A binder at this site must fit a surface where a helix, a loop and a strand mix nonpolar side chains with polar and charged ones. Covering it displaces water, which can reward nonpolar contact but is costly for polar groups left without a partner.

The target is an archaeal MobA-like NTP transferase domain-containing protein, possibly a single domain of it: MSHNVPAVILAAGSSERLGQPKALVNFNGETLIKMAVRQLKDSGCETIVIVTNSDLSFDILSESKGATVVINPAPENGRTGSIHCGLMSLGTENGKMPKRVLIVPVDRCGWTVETVLQLLEQYSSCSPKPAGHPLLLCGKDIEAVMASLPDIPLRDIVGFSTIDAPGIFLNIDTPEDLERLL

The starting binder is a nanobody with no reliably modelled pose on the target: QVQLVESGGGSVQAGGSLRLSCAASGSTISDMLMAWFRQAPGKGREGVAVIFRSSLYADAVKGRFTISQDNAKNTLYLQMNSLKPEDTAMYYCAASSNFIIIDFDNLDKSMDYWGQGTQVTVSS

The two are predicted to dock like this:
Amino acid sequence: MSHNVPAVILAAGSSERLGQPKALVNFNGETLIKMAVRQLKDSGCETIVIVTNSDLSFDILSESKGATVVINPAPENGRTGSIHCGLMSLGTENGKMPKRVLIVPVDRCGWTVETVLQLLEQYSSCSPKPAGHPLLLCGKDIEAVMASLPDIPLRDIVGFSTIDAPGIFLNIDTPEDLERLL
Amino acid sequence: QVQLVESGGGSVQAGGSLRLSCAASGSTISDMLMAWFRQAPGKGREGVAVIFRSSLYADAVKGRFTISQDNAKNTLYLQMNSLKPEDTAMYYCAASSNFIIIDFDNLDKSMDYWGQGTQVTVSS
Repeated sequence: MSHNVPAVILAAGSSERLGQPKALVNFNGETLIKMAVRQLKDSGCETIVIVTNSDLSFDILSESKGATVVINPAPENGRTGSIHCGLMSLGTENGKMPKRVLIVPVDRCGWTVETVLQLLEQYSSCSPKPAGHPLLLCGKDIEAVMASLPDIPLRDIVGFSTIDAPGIFLNIDTPEDLERLL
Repeated sequence: QVQLVESGGGSVQAGGSLRLSCAASGSTISDMLMAWFRQAPGKGREGVAVIFRSSLYADAVKGRFTISQDNAKNTLYLQMNSLKPEDTAMYYCAASSNFIIIDFDNLDKSMDYWGQGTQVTVSS
């Protein structure tokens, strides 16, 4: 049941309240980035790109050797800019954009393997409810994102439909947020 | 334009140590992703270690090899301890000045510049 849909993990964010990069926060003996990569592979995603900054790139690479690390030199320009970097990396390999891609913010980790499996049955841009992420980005919406400025929020570019799928809404920003994964 | 010259190779008995050096010219090594590769006879070239601010190692050498750099001398090093016959290979220094994409299993595709290599032979 592999759909060969690539995933772009957004991993450049930090949290003042956590005092460290969100991707490297430990939960149950593994980092959030390692958990995300593992779950995406368990969901049948074979192509995984992690977008981060230069300072974090090697620490992230060591936690995720099965994935490709892409450096956004200007992550302060916005999350859509990081998505640009990931999509360009995928397009460089084939000379064209993928037709479907998962967008996976590392701090949005309330989803499960089943969440992704249900997203992968869809062929239009959508989000899972209640988890909210990952986002499935499809077709002309990928081109619209690439044409947008890096500081324009993705949801202002793309009208995501919703599907009901397992998971919880969770945004990791404090140590208490990690307890909700249990 | 960027030139990389390896040295320090040689023959050593198993369990021994060697330190490889890579003198760089034409650019500053602290601005580049720097790596060591090796190629055993009849095999493909494989990544051994890579450094840009922090370092990463192939599983086969982790804990035995240390990559480092001396920015004042513009020189990359590979300290090789507890050498095994399996470490016998031609060792290459490599650099990338435009690294945006890092895939350790395909690190060679990111390299812009290569040295000529230095032979390491580990006898049992």

All structures and binding effects are model predictions, which experiments might not reproduce. Numbering runs sequentially along each chain and follows no antibody scheme. Every edit is in the nanobody and is compared with the baseline, the best design so far.

## Step 1: D103N

D103N, in CDR3, is expected to enhance affinity and becomes the baseline. A credible pose appears, with N103 hydrogen-bonding to and packing against target T68. The neutral amide probably tolerates partial burial better than the carboxylate does.

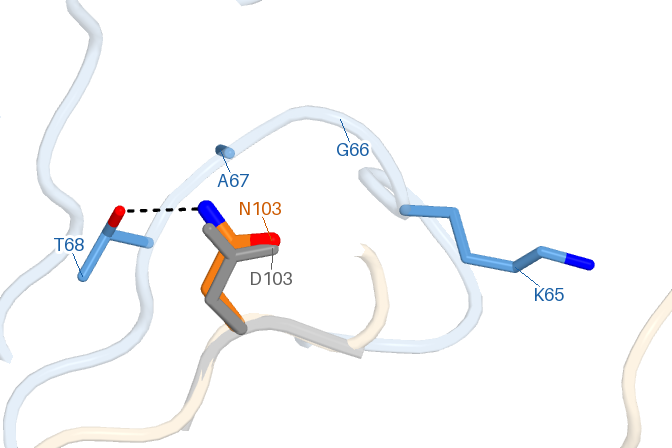
D103N beside target K65, G66, A67 and T68, with the old side chain gray, the new one orange and target residues blue. Each close-up shows one of several predicted models, with close polar atoms joined by dashes; the text counts only contacts that most of the models share.

## Step 2: F52G

Predicted affinity falls sharply with F52G in CDR2. The binder's F52 ring rests against F58 on the target helix, and with glycine no reliable pose remains. This aromatic pairing may help anchor the loop.

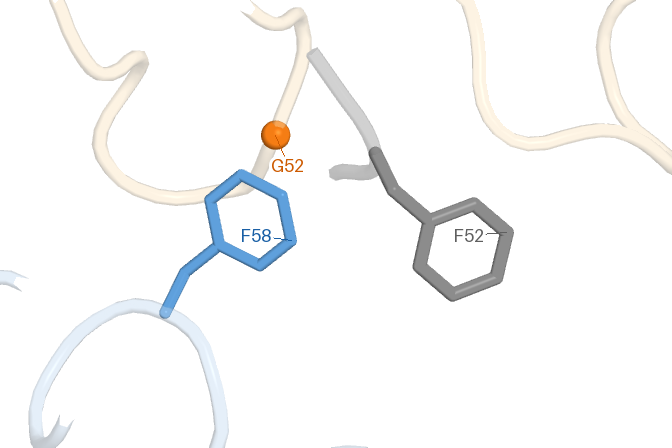
F52G near target F58, with the variant overlaid on the earlier pose.

## Step 3: R53F

R53F, in CDR2, is expected to reduce affinity. Arginine forms a salt bridge with target D55 that phenylalanine cannot make, which may explain why the pose becomes uncertain.

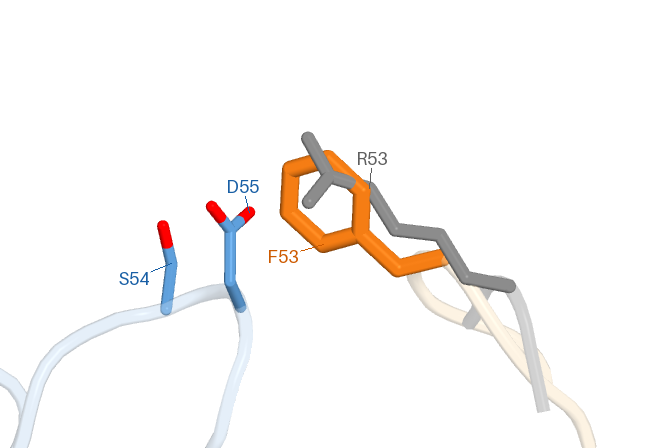
R53F beside target S54 and D55.

## Step 4: I101P

With I101P in CDR3, predicted affinity falls. Isoleucine lies against target V70 and S89, whereas the proline variant cannot be placed with confidence. Proline restricts the backbone and may distort the loop where it meets the target strand.

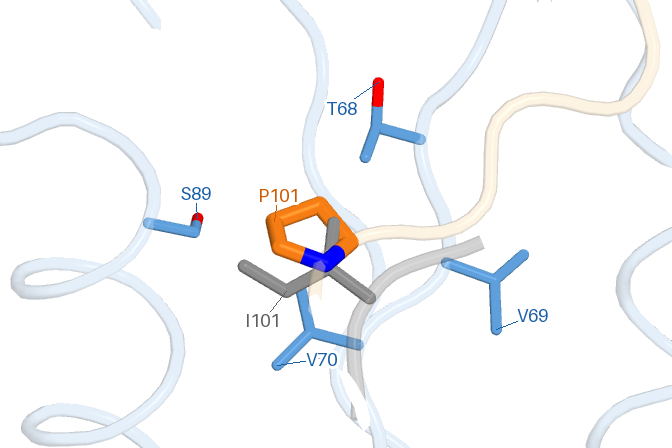
I101P near target T68, V69, V70 and S89.

## Step 5: L33Q, F52H, N103Y

Together, L33Q, F52H and N103Y are expected to reduce affinity greatly, and no dependable pose remains. Binder L33 in CDR1 and F52, both against target F58, become more polar, while a bulky ring replaces the amide bonded to target T68. Any of these could contribute.

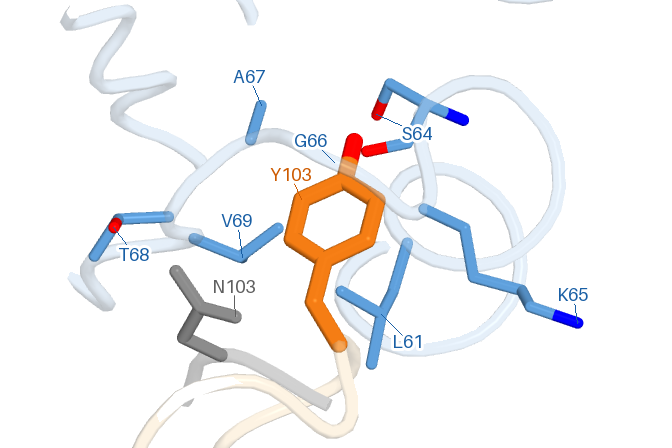
N103Y near target L61 and S64 to V69, with the variant overlaid on the earlier pose.

## Step 6: I51N, I101L, F104L

The combination of I51N, I101L and F104L brings a steep fall in predicted affinity. In the baseline, binder I51 grazes target F58, I101 meets target V70 and S89, and F104 lies against target K65. The variant has no clear pose, and the three effects cannot be separated.

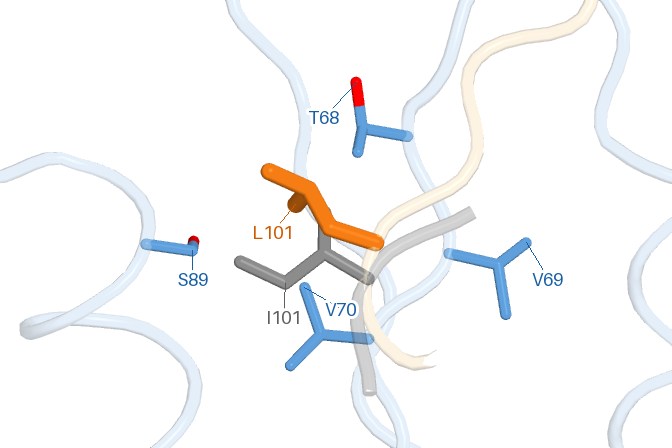
I101L near target T68, V69, V70 and S89.

## Step 7: S54M

S54M, in CDR2, leaves predicted affinity about the same and is not kept. Serine only brushes target F58, while methionine packs against target F58 and D59. The added contact may be offset by the cost of ordering a flexible side chain.

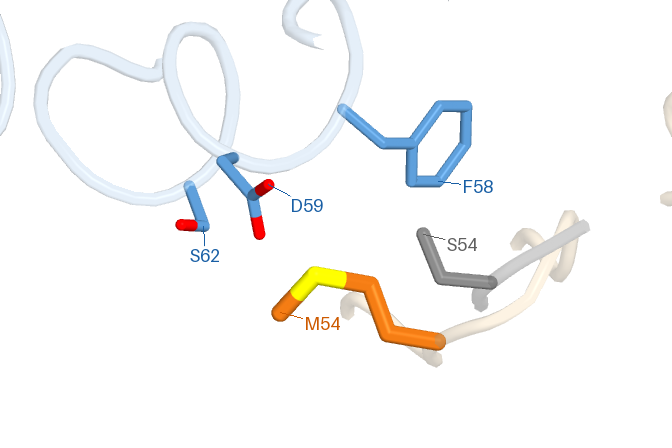
S54M beside target F58, D59 and S62.

## Step 8: L56V

Predicted affinity rises with L56V in CDR2, which joins the baseline. Valine keeps leucine's contacts with target L61 and S62 and adds target F58, which binder I102 now also reaches. The shorter side chain may let both loops settle closer to the helix.

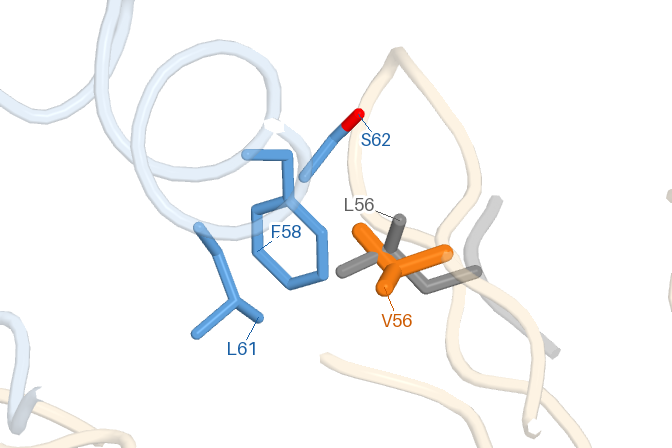
L56V beside target F58, L61 and S62.

## Step 9: F52G

On the current baseline, F52G is expected to reduce affinity. A pose survives, but glycine scarcely reaches target F58, and binder V50 and V56 lose their packing on that ring. Binder R53 switches its salt bridge from target D55 to target D59. F52 thus appears to support a whole nonpolar cluster.

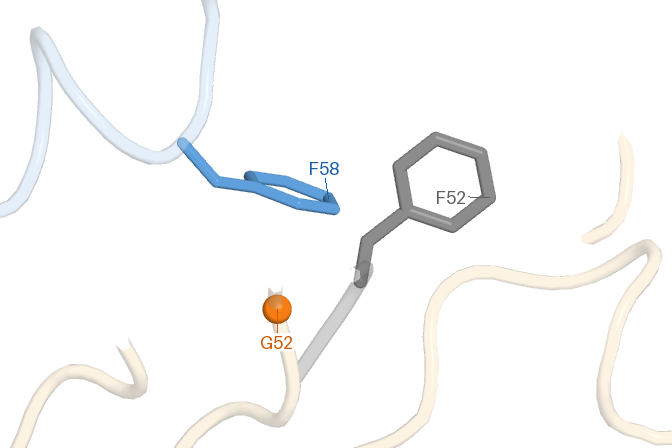
F52G near target F58, with the old binder overlaid on the new pose.

## Step 10: D59W

D59W, in CDR2, lowers predicted affinity. The binder's aspartate forms a salt bridge with target K65, which tryptophan only skims, and binder I101 also loses its packing on target V70. Charge pairing seems more useful here than bulk.

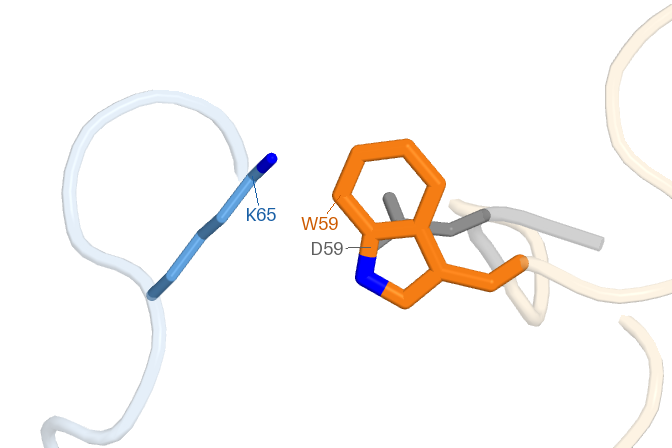
D59W beside target K65.

## Step 11: D59F, N103H, F104W

Predicted affinity falls heavily when D59F, N103H and F104W are combined. The edits remove the salt bridge to target K65, replace the amide bonded to target T68 and enlarge a ring that grazes target L61. No trustworthy pose results. The lost charge fits step 10, but no single edit can be blamed.

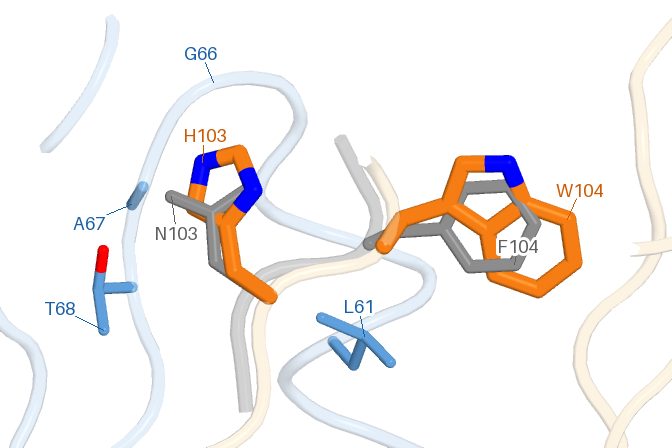
N103H and F104W near target L61, G66, A67 and T68.

## Step 12: I100F

I100F, in CDR3, is expected to enhance affinity and is carried forward. The backbone-to-backbone hydrogen bond with target I71 persists, and the new ring packs against target I71 and P73, while binder F99 loses its packing on target I71. The broader nonpolar face may suit this end of the strand.

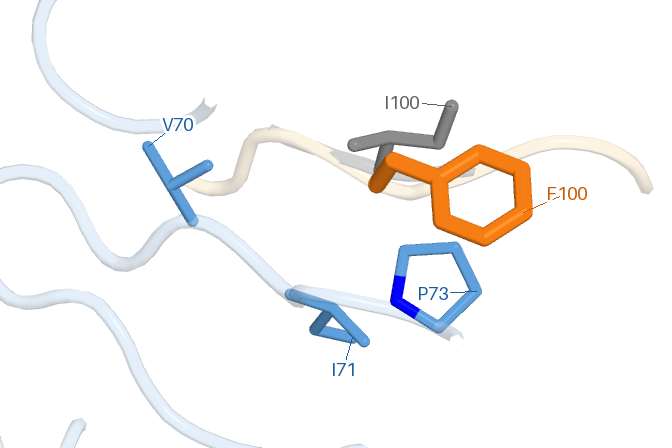
I100F beside target V70, I71 and P73.

## Step 13: I101T

Predicted affinity holds steady with I101T, so the baseline keeps isoleucine. Packing on target V70 and S89 gives way to glancing contacts with target T68, V69 and V70. Because threonine shares isoleucine's β-branching and proline fares worse, backbone shape may matter more here than packing.

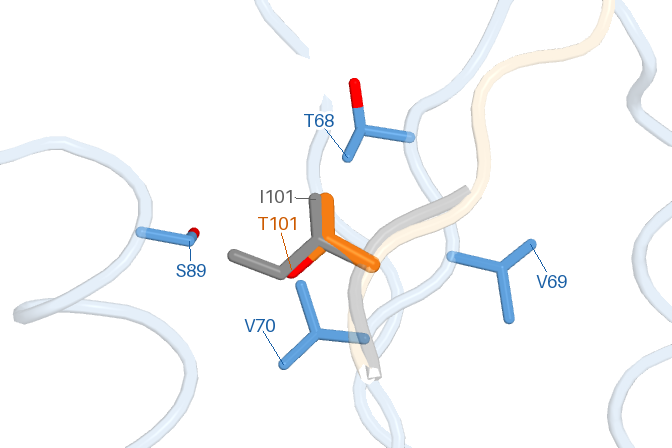
I101T near target T68, V69, V70 and S89.

## Step 14: F100S

F100S is expected to leave affinity essentially unchanged and is not adopted. Serine loses the packing on target I71 and P73 but keeps the backbone hydrogen bond to target I71. Ring packing alone therefore cannot explain step 12, and the contacts do not show why serine matches phenylalanine when isoleucine does not.

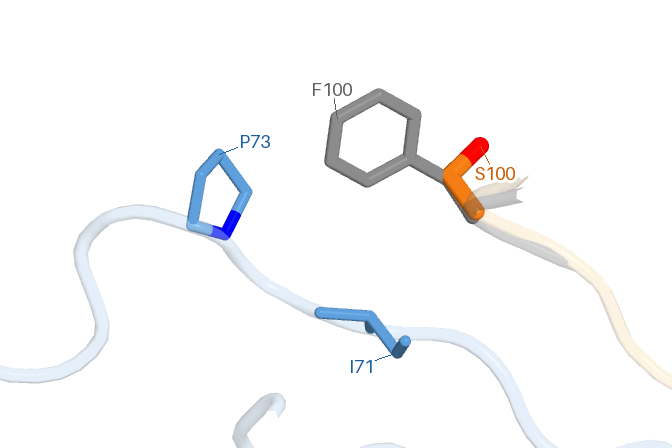
F100S beside target I71 and P73.

## Step 15: V56A

With V56A, predicted affinity falls markedly. Valine now contacts target F58, L61, S62 and K65, whereas alanine retains only target S62. Binder F104 gains packing on target L61, but binder K62 approaches the like-charged target K65. The position seems size-sensitive, with alanine too small and leucine fitting less well than valine.

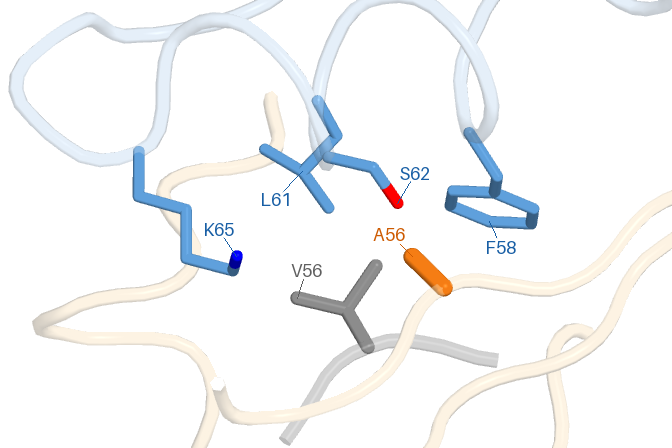
V56A near target F58, L61, S62 and K65.

## Step 16: N103G

N103G is expected to reduce affinity substantially. The hydrogen bond and packing with target T68 are lost, leaving faint contact with target A67 and T68, and binder I102 no longer packs on target L61. The amide probably helps position this stretch of CDR3, which glycine may also loosen.

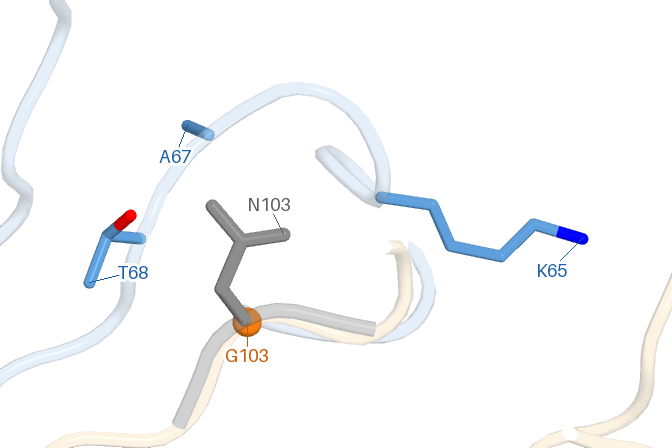
N103G near target K65, A67 and T68.

## Step 17: R53F, S54G, F104W

Predicted affinity rises with R53F, S54G and F104W together, and all three enter the baseline. Binder F53 trades the salt bridge with target D55 for packing on target S54, F58 and I71. Binder G54 only grazes target F58, and W104 lies against target K65, as F104 does in the preceding baseline. Binder L33, V56 and I101 lose packing on target F58, K65 and S89, respectively.

R53F alone is unfavorable in step 3, so its effect seems to depend on context. The adjacent glycine or the intervening edits may help the ring fit, but no edit is isolated here.

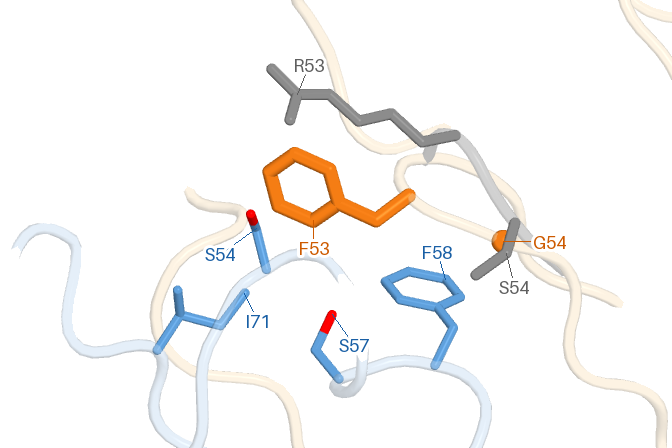
R53F and S54G near target S54, S57, F58 and I71, with the old binder overlaid on the new pose.

## Step 18: F99Y

F99Y, in CDR3, has little effect on predicted affinity and is not retained. Both rings make only marginal contact with target I71, and the added hydroxyl finds no evident partner.

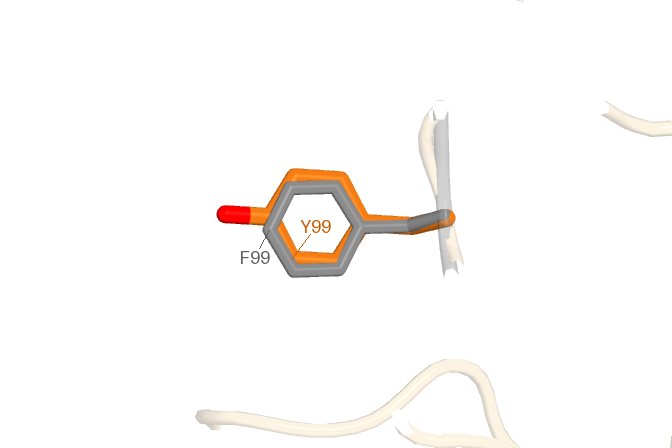
F99Y, with no target residue close enough to be drawn.

## What the predictions favor

The best design is that of step 17, carrying R53F, S54G, L56V, I100F, D103N and F104W. Its interface is confidently modelled, and its predicted affinity is far above that of the starting nanobody.

Its sequence is: QVQLVESGGGSVQAGGSLRLSCAASGSTISDMLMAWFRQAPGKGREGVAVIFFGSVYADAVKGRFTISQDNAKNTLYLQMNSLKPEDTAMYYCAASSNFFIINWDNLDKSMDYWGQGTQVTVSS

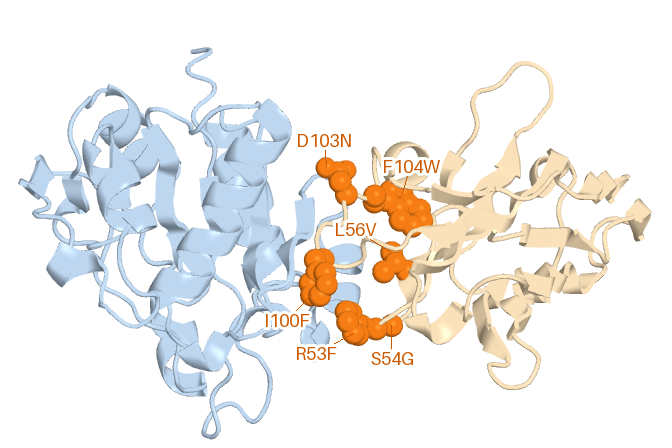
The final complex, with the target pale blue, the binder pale orange and side chains that differ from the start as orange spheres.

The predictions favor nonpolar cover for the target helix, centered on its F58, which binder V50, F52, F53, V56 and I102 surround. An aromatic ring suits binder position 52 and a mid-sized, branched side chain suits 56. Phenylalanine at 53 is favored only in the later combination.

Along the target strand, binder F100 and I102 form backbone hydrogen bonds with target I71 and V69, respectively. Side chains at binder positions 100 and 101 are fairly tolerant, whereas 103 favors a neutral amide facing target T68. Target K65 is best met by an acid at binder position 59, with a backbone hydrogen bond from binder Y57 and the W104 ring alongside.

The predictions disfavor glycine at binder positions 52 and 103, alanine at 56, proline at 101, aspartate at 103 and a bulky neutral ring at 59. Extra contact alone, as with methionine at binder position 54, need not raise predicted affinity.